# Editing a minibinder against a bacterial mRNA interferase

A phenylalanine on a short helix is the most distinctive residue of this site, an aromatic ring amid charged side chains and a cluster of leucines. The target is a bacterial mRNA interferase, an enzyme that cuts messenger RNA, and the binder is a helical protein of 91 residues. All structures and binding effects described here come from computation, not from experiment.

Target sequence: MQAQSREPARGEVYLCEFDPARGSAQAGTRPAVIVERTAFASVRAKRHVLVAALSSSAKCERLPFCVPVEPGSGTGLRIRSYLNASHLHACSKDRLLRRLGSLPDETLAQVDEALQLMLHL

Starting binder: MSRREKMELKLLYIEFALENGVKLSKEFRKALAKSVENRENYEKAVREFVKLYKENGKPVDEEFIEAMREGAKSAESFLRALERYIKEKLS

Modelled complex:
Amino acid sequence: MQAQSREPARGEVYLCEFDPARGSAQAGTRPAVIVERTAFASVRAKRHVLVAALSSSAKCERLPFCVPVEPGSGTGLRIRSYLNASHLHACSKDRLLRRLGSLPDETLAQVDEALQLMLHL
Amino acid sequence: MSRREKMELKLLYIEFALENGVKLSKEFRKALAKSVENRENYEKAVREFVKLYKENGKPVDEEFIEAMREGAKSAESFLRALERYIKEKLS
């Protein structure tokens, strides 16, 4: 029953556990944003979902496909973070530990632009 | 096909590759970047994705191949066919 079991949706922020064996640079627990179309992400039997990990490092701020994500505004983040549209992961839904919130519409639109730039659209 | 639909399509291919530990070749990434420009590019991207998936020992059943082939007729048909396959195969 979907009402008692919440499936992820595009733009939501989750605390995620990243598998060390799949990518050592991104290993550990950190926030991530669901970047997959909701129609795919919400299918319960589909056990993976595409996410972009968030980092507090300002190194990516100067890159055109990095999006600053402000704390608050319903995101559930405590500090300013950055979404690097080139750092995508197919994350198991079992590793989505807790929903923190969702991106504001304007921020998600910036994520769309960053993904389009990274994918040459 | 809208820019958003093109993005969502490419992200789904990337997700399948990442989920299965499939390394995205330069040729596959190039074909994927062009996949939404015309029918031939769609078909090329579909064939390259299936090839890479098989080369890494992942199962590719006939229903998956047919969904990819049918979806190559148009961007909207492709998204709809994949949504249907995912729901039906993974339910």

Each candidate is made from the best design so far and compared with it. Edits always refer to the binder.

## E15I

What happens when Glu15, in the binder's first helix, becomes a branched, nonpolar isoleucine?

Result: Predicted binding is weaker, and the edit is dropped. Glu15 forms a salt bridge with the target's Lys46 and rests against Val49 and Leu50, despite the like charge of the target's Glu36 nearby. With isoleucine, no reliable pose emerges. The lost charge pair probably matters more than any added hydrophobic contact.

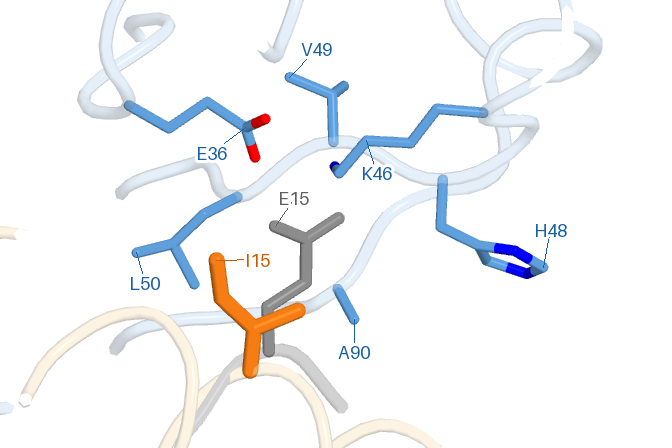
E15I near the target's Glu36, Lys46, Val49 and Leu50, with the old side chain gray, the new one orange and target residues blue. These views use one predicted model apiece and draw its polar contacts as dashes; the text goes by what most predictions agree on, which may be fewer bonds.

## R3L, E8D, L11Y and L90V

How does the binder respond to R3L, E8D and L11Y in its first helix, with L90V in its fifth?

Result: The predicted effect is negative, so the starting design stays. Before the edits, Arg3 hydrogen-bonds to the target's Gln116 and Leu121 backbone, Glu8 pairs with its Arg37, and Leu11 nestles among its Leu50, Leu115 and Leu119. Binder Leu90 has no lasting contact. Leucine cannot make arginine's side-chain hydrogen bonds, and tyrosine may crowd the leucine cluster, but the new pose is uncertain and no edit can be singled out.

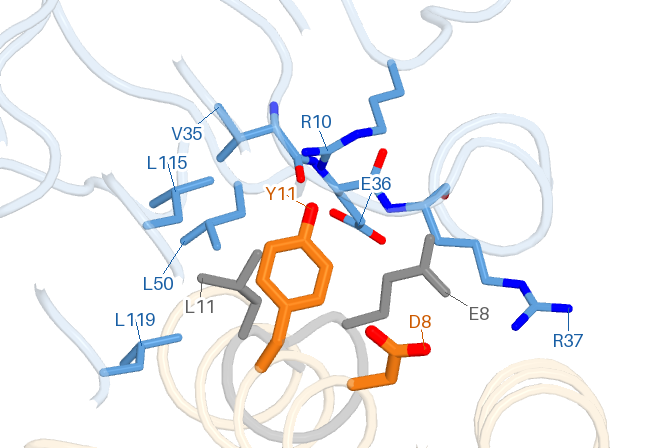
L11Y and E8D laid onto the earlier pose, with the target's Arg37, Leu50, Leu115 and Leu119.

## I14Y

What does a tyrosine do in place of Ile14, in the binder's first helix?

Result: This candidate comes out behind in the prediction and is set aside. Ile14 only grazes the target's Leu119, and the variant cannot be placed with confidence. The larger ring may fit poorly here, though so faint a contact explains little.

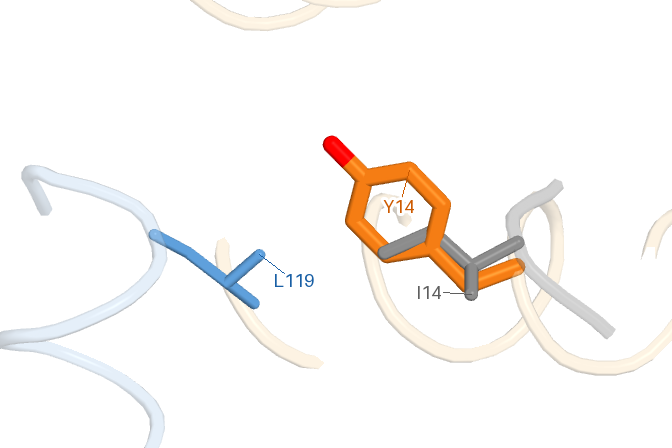
I14Y laid onto the earlier pose, beside the target's Leu119.

## E15P

How does proline fare at binder position 15?

Result: Predicted affinity falls, and Glu15 stays. Like isoleucine, proline cannot form the salt bridge to the target's Lys46, and again there is no dependable pose. Proline also lacks the backbone hydrogen that a helix needs, so it may bend the binder's first helix.

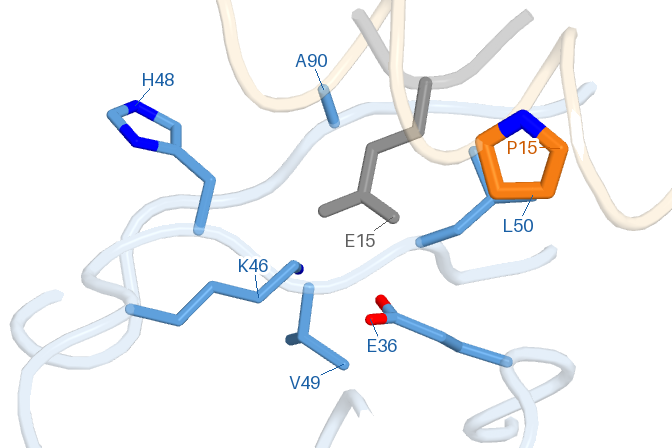
E15P laid onto the earlier pose, near the target's Glu36, Lys46, Val49 and Leu50.

## E83R

What follows from reversing the charge of Glu83, in the binder's fifth helix?

Result: Predicted binding is reduced, and the edit is not kept. Glu83 has no persistent contact with the target, yet the arginine variant has no trustworthy pose. Repulsion from the target's Arg37 is conceivable, but the contacts do not establish a cause.

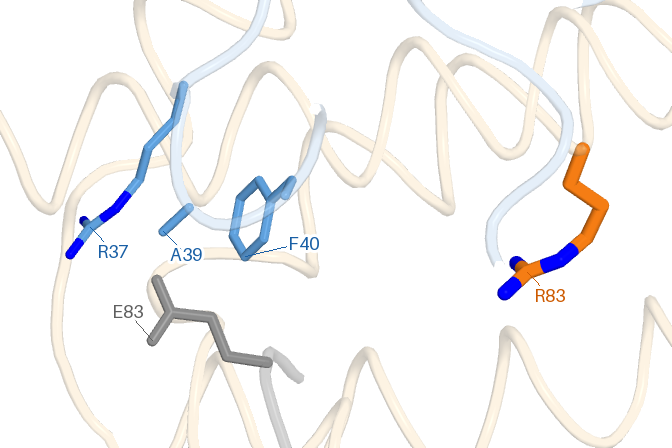
E83R laid onto the earlier pose, with the target's Arg37, Ala39 and Phe40.

## M7L, L11A, L12A and L90Y

What is the effect of M7L, L11A and L12A in the first helix, combined with L90Y in the fifth?

Result: The candidate falls behind in the prediction and is discarded. Binder Met7 lies across the target's Asp112, Leu115, Gln116 and Leu119. Binder Leu11 fills the leucine cluster and Leu12 meets the target's Phe40, while Leu90 makes no regular contact. The alanines remove much of this nonpolar surface, which could explain the unresolved pose, although the edits are not tested separately.

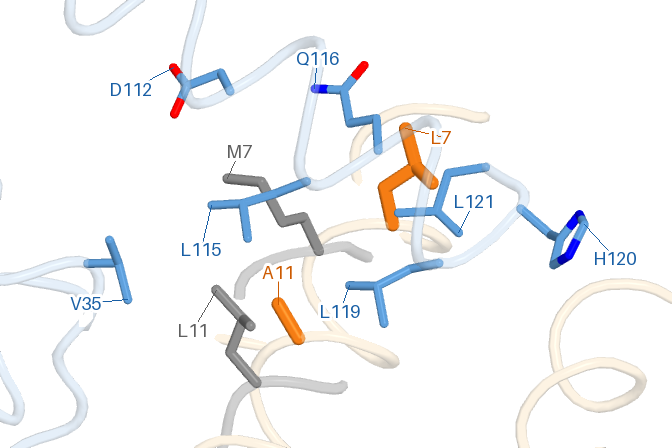
M7L and L11A laid onto the earlier pose, with the target's Asp112, Leu115, Gln116 and Leu119.

## R4T, E15R, L79Q and K87R

How do R4T and E15R in the first helix work alongside L79Q and K87R in the fifth?

Result: Predicted binding is weaker, leaving the starting design in place. The edits remove the acid at binder position 15 and the arginine at position 4 that pairs with the target's Asp112. They also make binder Leu79, which touches the target's Phe40, polar; binder Lys87 has no stable contact. Arginine at 15 might repel the target's Lys46, but the pose is unreliable and the cause may be shared.

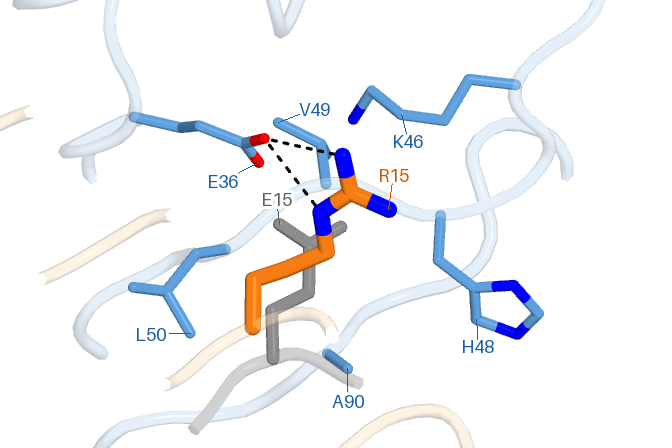
E15R with the target's Glu36, Lys46, His48, Val49 and Leu50.

## E8D

What happens when Glu8, in the binder's first helix, is shortened to aspartate on its own?

Result: Predicted binding is improved, and this becomes the best design so far. Asp8 keeps both the salt bridge and the close contact with the target's Arg37, while binder Lys6 loses touch with the target's Leu121. A shorter acid may hold the charge pair with less flexibility, though the contacts show no clear gain. The earlier setback involving E8D therefore probably reflects the accompanying edits.

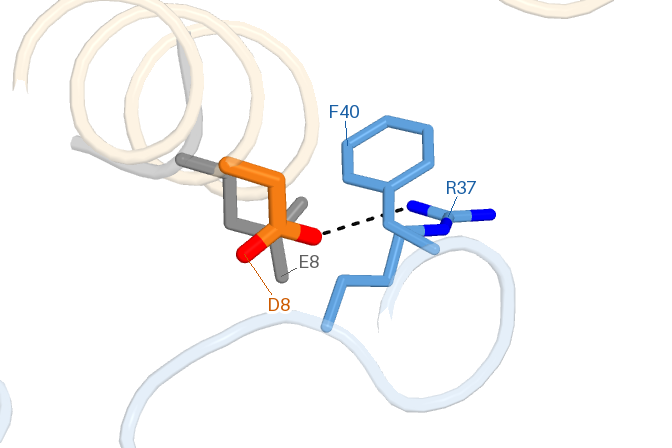
E8D beside the target's Arg37 and Phe40.

## L18M

How does a flexible methionine compare with Leu18 in the binder's first helix?

Result: Predicted affinity falls, so Leu18 stays. Both side chains lie against the target's Leu88 and His89, and binder Lys6 even regains its contact with the target's Leu121. The contacts do not explain the loss; branched leucine may simply fit more snugly.

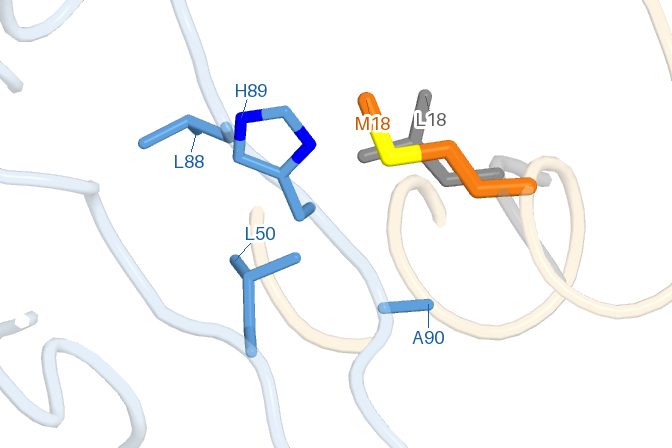
L18M among the target's Leu50, Leu88, His89 and Ala90.

## E19K

What does a positive lysine do in place of Glu19, also in the first helix?

Result: The predicted effect is negative, and the edit is dropped. Lysine still touches the target's His48 but loses glutamate's hydrogen bond to it, which suggests that an acceptor suits this histidine. A new contact between binder Glu83 and the target's Phe40 apparently does not compensate.

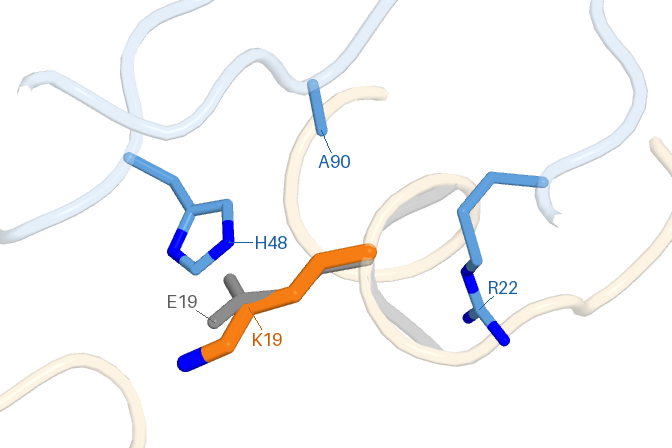
E19K with the target's Arg22, His48 and Ala90.

## E66K

What comes of reversing the charge of Glu66, in the binder's fourth helix?

Result: Predicted binding is reduced, and Glu66 is retained. Neither side chain holds a contact with the target, but the pose moves and binder Leu79 meets the target's Arg37. The effect seems indirect, and its cause is unclear.

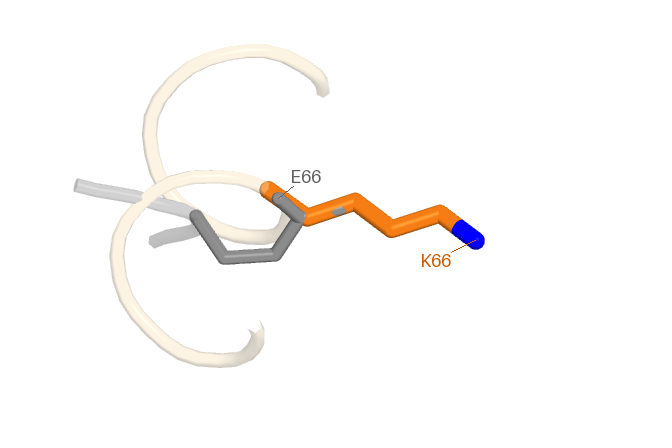
E66K with the old binder laid onto the new pose and no target residue close enough to draw.

## R3Q, R4Y, E15V and L18F

How does the first helix respond to R3Q, R4Y, E15V and L18F together?

Result: Predicted binding is much weaker, and the E8D design remains the best so far. In that design, Arg3 hydrogen-bonds to the target's Gln116, Arg4 pairs with its Asp112, and Leu18 touches its Leu88 and His89. Binder Glu15 bonds to both the target's Lys46 and its Val49 backbone. Removing these charges while enlarging position 18 may unseat the helix, but with no credible pose the individual effects are unknown.

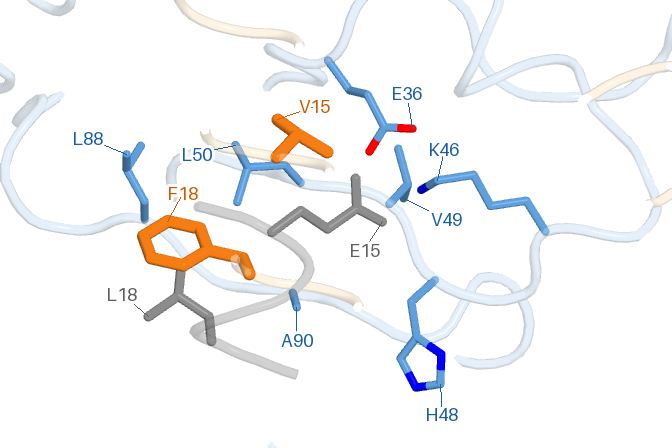
E15V and L18F with the target's Lys46, Val49, Leu50 and Leu88.

## I86V

What is the effect of trimming Ile86, in the binder's fifth helix, to valine?

Result: Predicted affinity falls sharply, and the edit is discarded. Ile86 has no consistent target contact, yet the variant yields no convincing pose. The interface offers no explanation, though the isoleucine might support the binder's own fold.

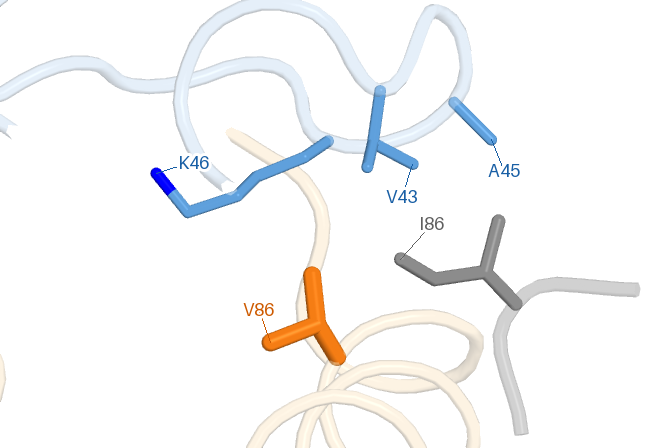
I86V laid onto the earlier pose, with the target's Val43, Ala45 and Lys46.

## K10A, K23P, F78Y and L79V

What happens with K10A in the first helix, K23P in a loop, and F78Y and L79V in the fifth helix?

Result: This candidate comes out ahead in the prediction, and all four edits join E8D in the best design so far. Binder Lys10 touches the target's Leu121, whereas Ala10 sits against Leu119. The other edited positions have no lasting target contact before or after.

Elsewhere, binder Lys6 regains the target's Leu121 and binder Leu24 reaches its Leu88 and Met118, although Asp8 loses its salt bridge to the target's Arg37. A small alanine and a stiffer loop may let nonpolar surfaces meet more closely, but the credit belongs to the set.

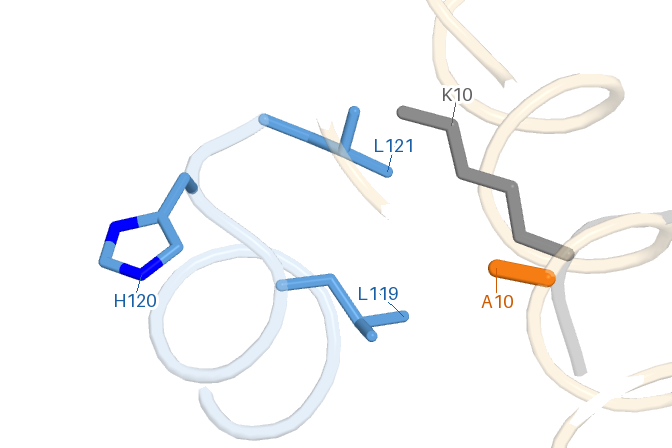
K10A beside the target's Leu119, His120 and Leu121.

## R4G, D8E, L18G and D61S

How do R4G, D8E and L18G in the first helix fare with D61S in a loop?

Result: The predicted effect is strongly negative, and none of these edits is kept. Glycines remove the side chains that reach the target's Asp112 from binder position 4 and its Leu88 and His89 from position 18. They may also loosen the helix. Before the edits, binder Asp8 touches the target's Arg37 and binder Asp61 just brushes its Ala45. The new pose is too uncertain to separate these effects.

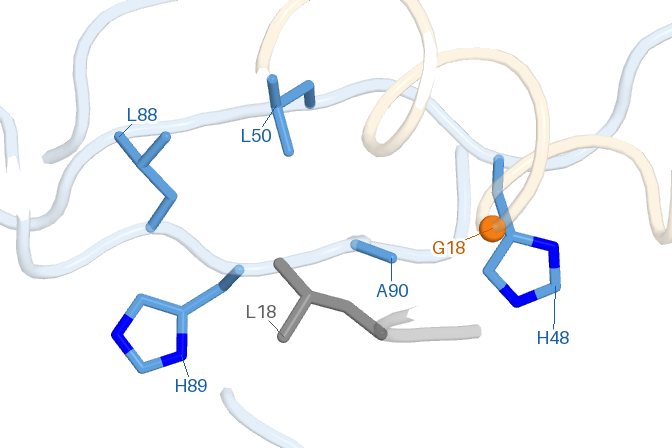
L18G laid onto the earlier pose, with the target's His48, Leu50, Leu88 and His89.

## L82Q

What does a polar glutamine do in place of Leu82, in the binder's fifth helix?

Result: Predicted binding is stronger, and the edit is carried forward. Neither side chain keeps a contact with the target. Around the target's Arg37, binder Asp8 recovers its salt bridge while binder Tyr42 loses a hydrogen bond. An indirect adjustment of the binder's helices is possible, but the contacts leave the reason open.

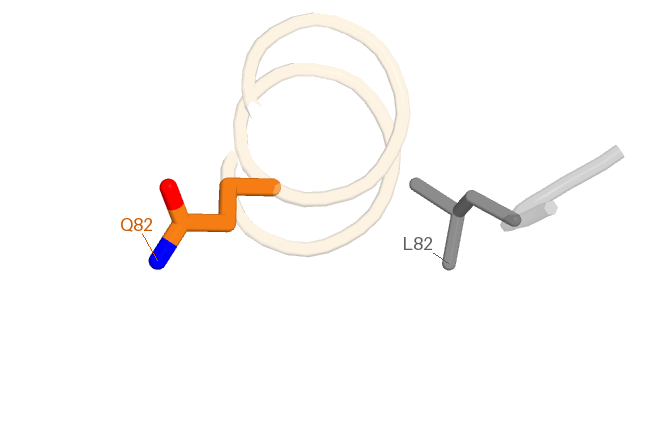
L82Q with the old binder laid onto the new pose and no target residue close enough to draw.

## The resulting design

The best design overall carries E8D, K10A, K23P, F78Y, L79V and L82Q. Its predicted binding is much stronger than that of the starting design, and its interface is modelled with confidence.

Final binder: MSRREKMDLALLYIEFALENGVPLSKEFRKALAKSVENRENYEKAVREFVKLYKENGKPVDEEFIEAMREGAKSAESYVRAQERYIKEKLS

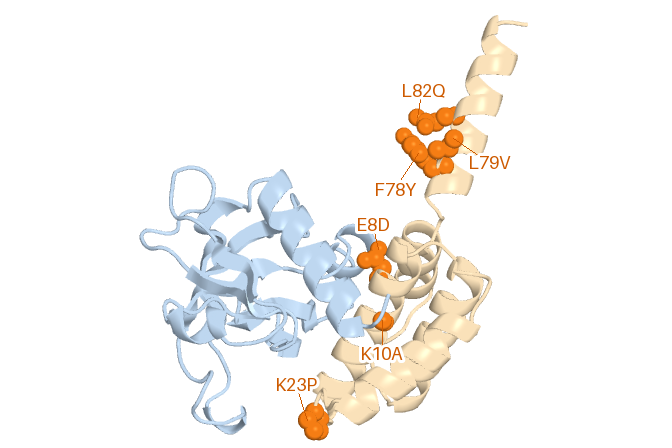
The whole final complex, with the target pale blue, the binder pale orange and side chains that differ from the start as orange spheres.

## What this target wants from a binder

The predictions favor a first helix with a nonpolar face and well-placed charges. Binder Met7, Ala10 and Leu11 cover the target's Leu50, Leu115 and Leu119, while binder Leu18 and Leu24 meet its Leu88. The target's Phe40 is surrounded by binder Leu12, Tyr42, Val46 and Met68. At position 18, leucine is favored over methionine.

Among the charges, the clearest preference is for binder Glu15 facing the target's Lys46, since every candidate that replaces it has weaker predicted binding. The predictions also favor aspartate over glutamate at position 8, opposite the target's Arg37, and glutamate over lysine at 19, beside its His48. Binder Arg3 and Arg4 pair with the target's Glu113 and Asp112, though they are only tested in groups of edits.

The predictions argue against proline at binder position 15, tyrosine at 14, and combinations that strip the first helix of its charges or nonpolar bulk. They also disfavor E66K, E83R and I86V while favoring L82Q, so positions with no lasting target contact still deserve care.